Nanobody substitutions and predicted binding to a PTS EIIB component

The target is the PTS system N,N'-diacetylchitobiose-specific EIIB component.

Target sequence: MKKILLCCSAGMSTSMLVKKMQQAAESKGIECKIDALSVNAFEEAIQEYDVCLLGPQVRFQLEELRKTADEYGKNIAAISPQAYGMMKGDEVLQQALDLIN

Starting nanobody, numbered sequentially along the chain: QVQLVESGGGLVQPGGSLRLSCAASGRNSRLYNFLLHAWFRQAPGQGLEAVATIFWDGGETYYADSVKGRFTISRDNSKNTLYLQMNSLRAEDTAVYYCAAQSFDAFGFNYWGQGTLVTVSS

Folding the sequences together gives this model.
């Protein structure tokens, strides 16, 4: 099971983007866990996930958070602004999967 | 509480044009207070489809492939209003159009208008 972390500036429960990513995973037959957390929880949480994607709100922190992700052998990237803005869950899911080792 | 109200919908023939407006009002309703705004649409019996988005600084806009080159999202901060210019309308553009906004601390659109109906029919 693949575990995907999304981070933004505040903690989120359920989001439209997460739901669309889950729907895309189901249609592709991919078992994955997709959670959205505050970037403040990143350092504690990243060990439990295979990859992290950052929302546009926290994109400026990418290089700093990459240092922590690298310590655990995890890849991190900013979510494509086009996919984020258009709520393209299949595209965001694929971006995350492409970054899993 | 932020309120979004759409207007400008109606009946139009294929090839025609319409301009939709979305007026924002209420406490903290300034357009630049949101990460992004969008137009969504829902045809009868279909799910919601994102049509166009514009980010808070107005510099980034994105469109669904089905509307690229025909629709333009814009905003006027002085009038606190979001627009969707729809040109070369087709029957498949028939839908209820919703204005939506996403706050900076959300992972989704948390403010929605009531919708305005656009019917493209001969």

All structures and outcomes here are computed predictions rather than laboratory measurements.

Q: With the starting nanobody as the baseline, what does E60R in CDR2 do?

A: It causes a large predicted loss. E60 only grazes target P81, and with arginine there the complex cannot be modelled with confidence. Reversing the charge or lengthening the side chain may be responsible, but so faint a contact does not settle the cause. E60 stays.

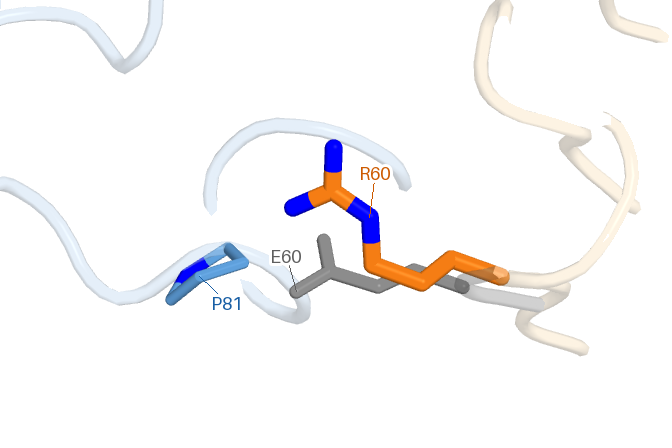
E60R near target P81, with the old side chain in gray, the new one in orange and the target in blue. Dashes in these pictures mark polar contacts in a single prediction; only those that persist from model to model count as bonds in the text.

Q: How does Y62F in CDR2 compare with the baseline?

A: Predicted binding is about the same. Either ring rests against target P81, Q82 and M86, which suggests that the tyrosine hydroxyl adds little. Elsewhere, binder F107 loses contact with target M12 at no evident cost. The substitution is not kept.

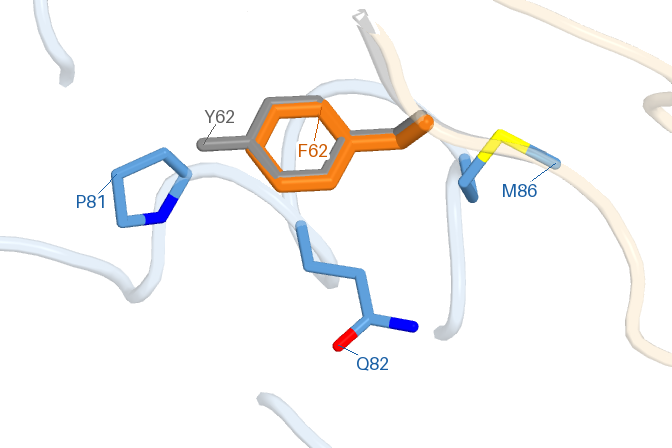
Y62F with target P81, Q82 and M86.

Q: What happens with L36V in CDR1?

A: The mutant is predicted to bind worse. L36 lies against target Y84, whereas valine makes no lasting contact with the target. Both side chains are hydrophobic, but valine is shorter and probably cannot reach the surface. The baseline retains leucine.

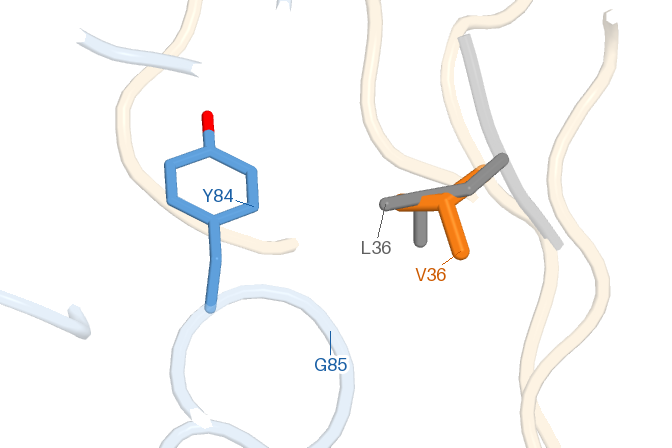
L36V with target Y84 and G85.

Q: What is the effect of combining L35F in CDR1 with F107V in CDR3?

A: The pair is computed to be unfavorable. F107 nestles among target L6, C7, C8, M12, S15, A36, G55 and Y84. Valine keeps only the packing against C8, M12 and S15, and the backbone hydrogen bond moves from target S15 to Y84. Meanwhile, binder position 35 trades target Y84 for P56, and binder W112 meets target M16. An underfilled pocket at 107 is a plausible cause, though this mutant alone cannot separate the substitutions. Neither is kept.

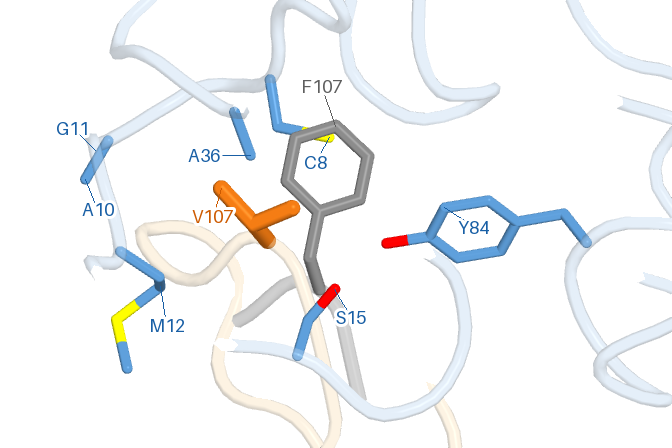
F107V with target residues including C8, M12, S15, A36 and Y84.

Q: What does L35F do on its own?

A: It leaves predicted binding essentially unchanged. As before, F35 keeps target Q57 and exchanges Y84 for P56, while binder W112 gains target M16. Binder F55 loses target P56, and binder F107 loses target M12 and its backbone hydrogen bond to S15. These shifts appear to balance, pointing to F107V as the likely source of the previous loss. The starting design remains the baseline.

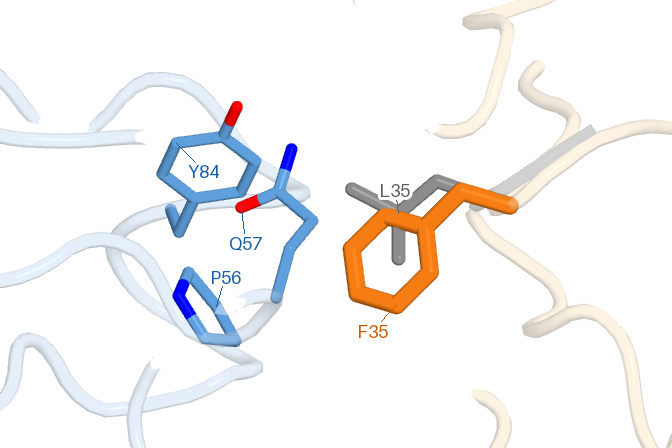
L35F with target P56, Q57 and Y84.

Q: How does a mutant with F55Y in CDR2 and Q102N in CDR3 fare?

A: It is expected to be a stronger binder. Y55 still contacts target P56, shifts its packing from G85 to P81, and hydrogen bonds to the P81 backbone, presumably through the added hydroxyl. The shorter N102 keeps glutamine's hydrogen bond to target Y84 without lying against that residue. Binder G108 gains a backbone hydrogen bond to Y84 too, while binder L36 reaches target G85 and binder F107 reaches target I79. Either substitution could account for the gain, and both enter the baseline.

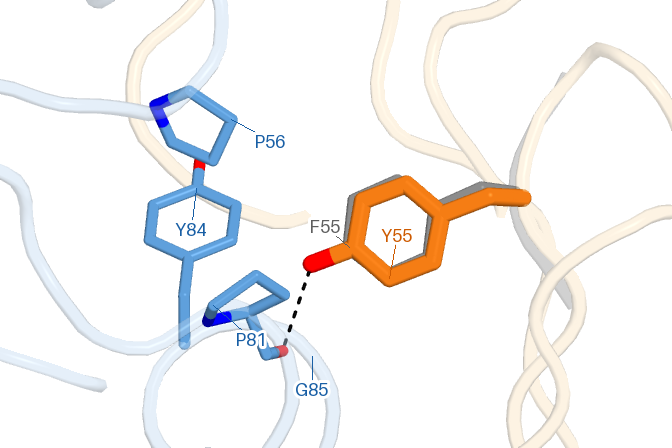
F55Y with target P56, P81, Y84 and G85.

Q: What follows from F107L in CDR3?

A: Predicted binding is stronger. Leucine keeps the packing against target L6, C8 and Y84 but gives up that against L17, A36 and I79. In return it forms a backbone hydrogen bond to target S15 and pairs its main chain with those of M16 and L17. Binder N102, F104 and F109 also settle against target Y84, Q57 and M16, respectively. Leucine may fill the pocket better than valine while seating the loop better than phenylalanine. F107L is carried forward.

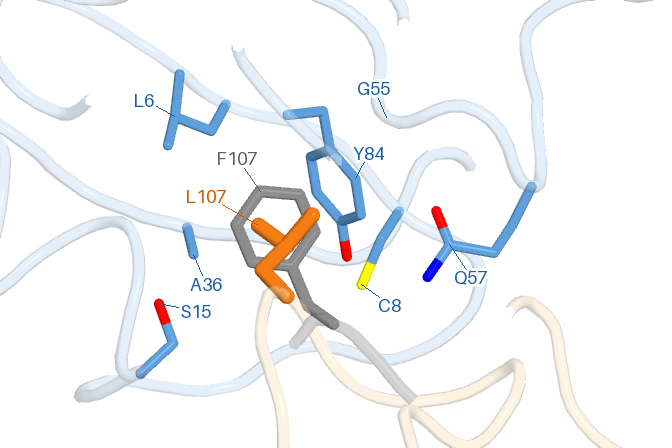
F107L with target residues including L6, C8, S15 and Y84.

Q: What do L35H in CDR1 and F109V in CDR3 do together?

A: This mutant is predicted to bind far worse. In the baseline, L35 contacts target P56, Q57 and Y84, and F109 lies against target M16 and M87. No reliable bound arrangement emerges for the mutant. A more polar residue at 35 and a smaller one at 109 could each erode hydrophobic packing, but their shares are unknown. Both are dropped.

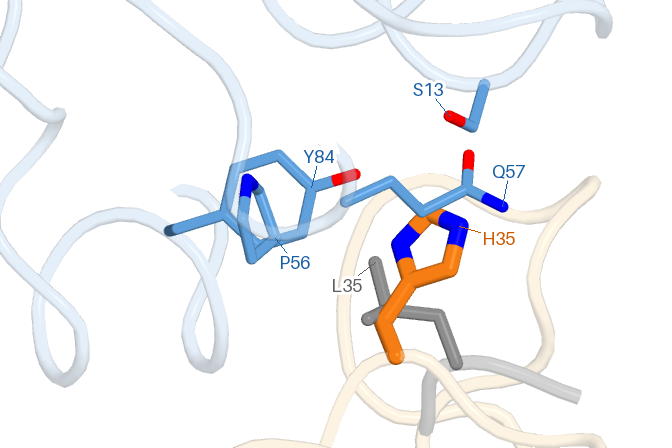
L35H with target S13, P56, Q57 and Y84.

Q: What is the outcome of T53Q in CDR2 with S103H in CDR3?

A: The result is a large predicted loss. T53 sits against target G85 and M86, while S103 just brushes target Q57. Both replacements are bulkier and might crowd the interface, although the mutant's placement is too uncertain to show this or to blame either one. The baseline stands.

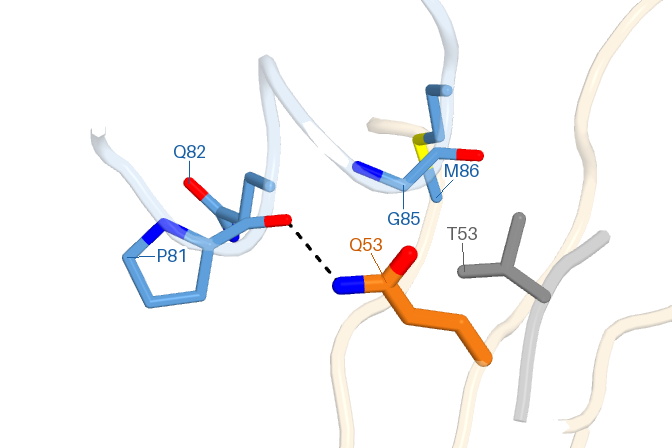
T53Q with target P81, Q82, G85 and M86.

Q: How does W56E in CDR2 affect the design?

A: It brings a predicted gain. Neither tryptophan nor glutamate holds a consistent contact with the target, so the contacts do not explain the result. Swapping a large aromatic group for a negative charge might act indirectly, through loop shape or electrostatics. W56E joins the baseline.

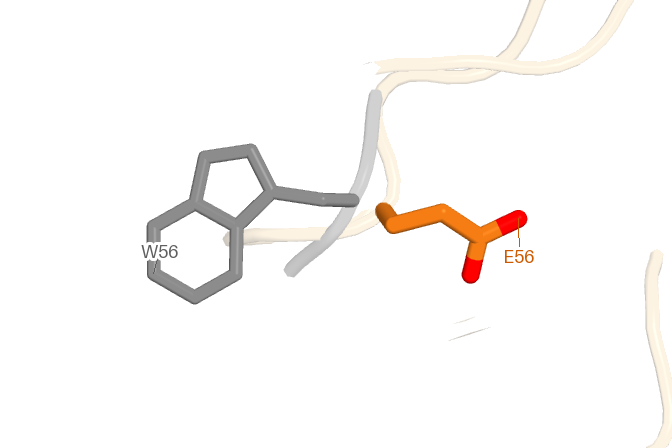
W56E, with no target residue near enough to be drawn.

Q: What happens with F104H in CDR3?

A: The substitution is computed to be roughly neutral. Histidine loses the ring's packing against target Q57 but preserves the backbone hydrogen bonds to target S9 and Q57. The backbone probably matters more here than the choice of ring. F104 is retained.

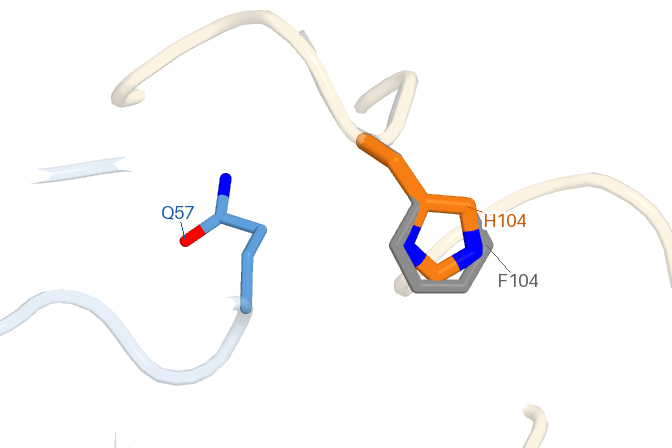
F104H with target Q57.

Q: What does Y62F do in the present baseline?

A: Again there is no appreciable predicted change. Phenylalanine covers target P81, Q82 and M86 just as tyrosine does. The same result in two backgrounds supports the idea that the ring supplies the useful contact. Y62 stays.

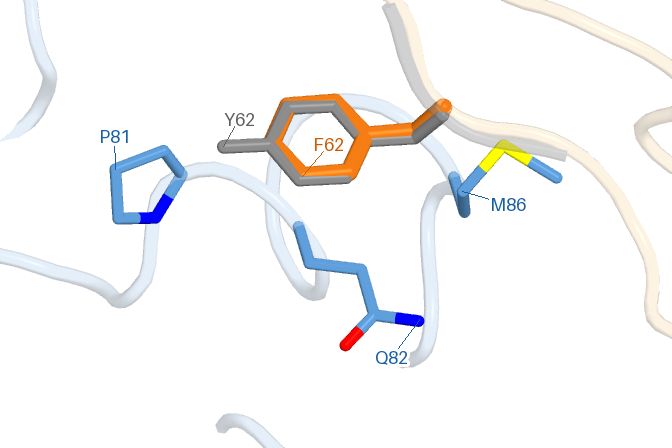
Y62F beside target P81, Q82 and M86.

Q: How does the CDR3 pair D105T and F109W compare with the baseline?

A: Predicted binding is much weaker. D105 skims target C8, S9, A10 and M12, and threonine is similarly peripheral, near target S9, A10, G11 and Q57. W109 keeps target M87 but loses M16, and binder L107 loses its main-chain bond to M16 as well. Binder L35 and Y55 part from target Y84 and P56, respectively, though framework F40 gains target M87. The larger ring may displace the loop, or the missing charge may matter. Neither substitution is adopted.

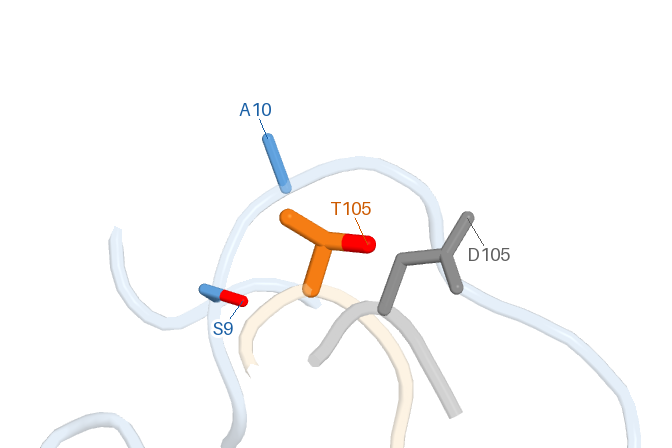
D105T with target S9 and A10.

Q: What is the effect of L107F, now that the binder carries E56?

A: The mutant is expected to be a weaker binder. Phenylalanine regains packing against target L17, A36 and I79 but lacks leucine's backbone hydrogen bonds with S15, M16 and L17. The backbone bonds from binder F104 to target Q57 and from binder A106 to target Y84 also disappear, as does binder F109's contact with target M16. Wider side-chain contact seems not to repay a less well anchored loop. L107 remains.

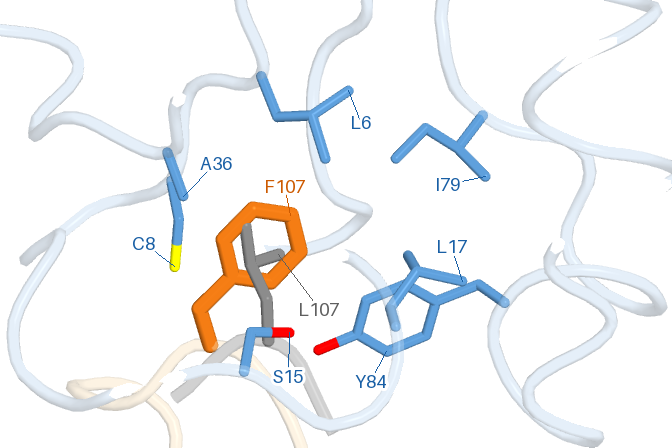
L107F with target residues including L6, C8, L17, A36 and I79.

Q: What does N102T in CDR3 do?

A: It is computed to be strongly unfavorable. N102 hydrogen bonds to target Y84, whereas threonine hardly reaches it. Binder G108 also loses its backbone bond to Y84, and a new contact between binder L36 and that tyrosine does not compensate. Although polar, the short, branched side chain probably cannot reproduce the amide's geometry. The baseline keeps N102.

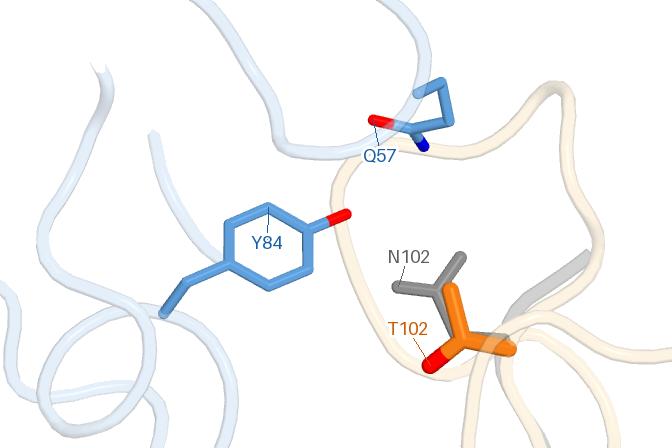
N102T with target Q57 and Y84.

Q: What happens when N102Q and L107F are made together?

A: The mutant is predicted to bind much worse. Q102 hydrogen bonds to target Y84 and rests against it, and binder L36 gains contact there too, but binder G108 loses its bond to Y84. F107 spreads onto target C7, A36 and G55 and retains backbone bonds with S15 and L17, yet the bond with target M16 goes, along with binder F109's contact there. Because L107F alone costs less, glutamine probably adds to the loss in this background. The baseline is unchanged.

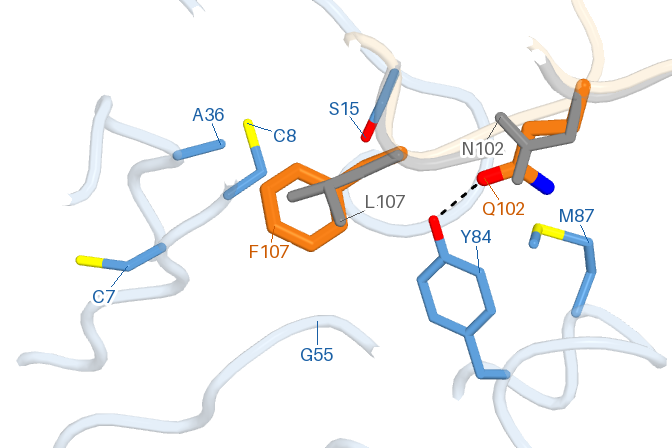
L107F and N102Q with target residues including C7, C8, S15, A36 and Y84.

Q: How does Y32E in CDR1 fare?

A: Predicted binding stays about level with the baseline. Neither tyrosine nor glutamate makes a lasting contact with the target, which may be why this position tolerates trading an aromatic ring for a negative charge. The substitution is not carried forward.

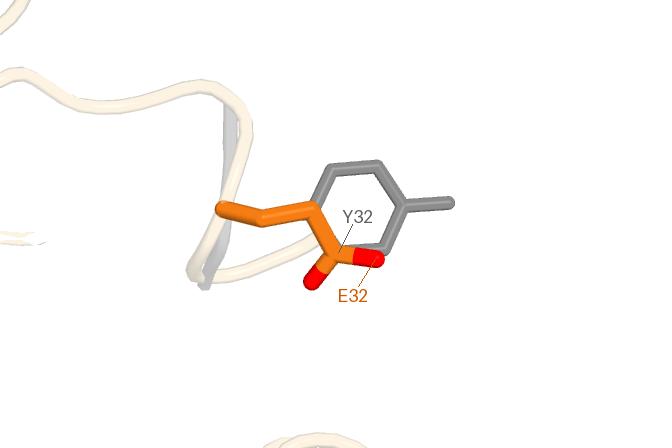
Y32E, with no target residue close enough to be shown.

The best design overall carries F55Y, W56E, Q102N and F107L. Its interface is modelled with confidence, and it is predicted to bind far better than the starting nanobody.

Final sequence: QVQLVESGGGLVQPGGSLRLSCAASGRNSRLYNFLLHAWFRQAPGQGLEAVATIYEDGGETYYADSVKGRFTISRDNSKNTLYLQMNSLRAEDTAVYYCAANSFDALGFNYWGQGTLVTVSS

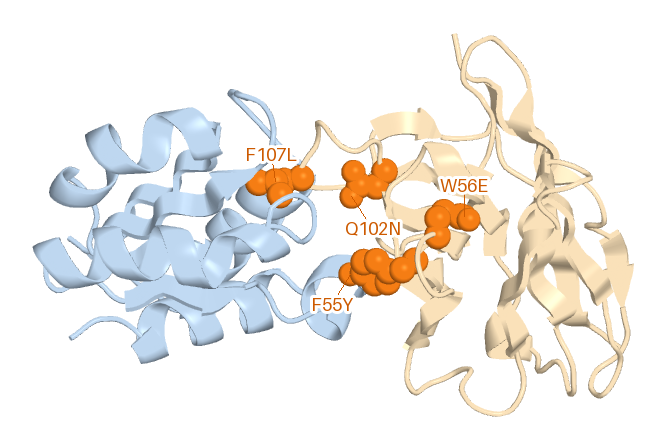
The final complex, with the target in pale blue, the binder in pale orange and the side chains that differ from the start as orange spheres.

Against this target, the predictions favor a CDR3 anchored by backbone hydrogen bonds, from binder positions 104 and 106 to 108 to target S9, S15, M16, L17, Q57 and Y84. Position 107 does best with leucine in the pocket lined by target L6, C8 and Y84, where phenylalanine appears too bulky and valine probably too small. At 102 they favor asparagine, the only residue tried with which both that position and binder G108 hydrogen bond to target Y84.

Around this core, the favored design has a hydrophobic side chain at 35, leucine's reach at 36, and phenylalanine at 109 against target M16 and M87. Target P81, Q82, G85 and M86 are covered by the small binder residues A50 and T53, a tyrosine at 55 that can bond to the target backbone, and either tyrosine or phenylalanine at 62. Glutamate is preferred to tryptophan at 56, for reasons the contacts leave open. The predictions argue against arginine at 60, valine at 36 and threonine at 102, and against the combinations L35H with F109V, T53Q with S103H, and D105T with F109W, whose individual effects remain unresolved.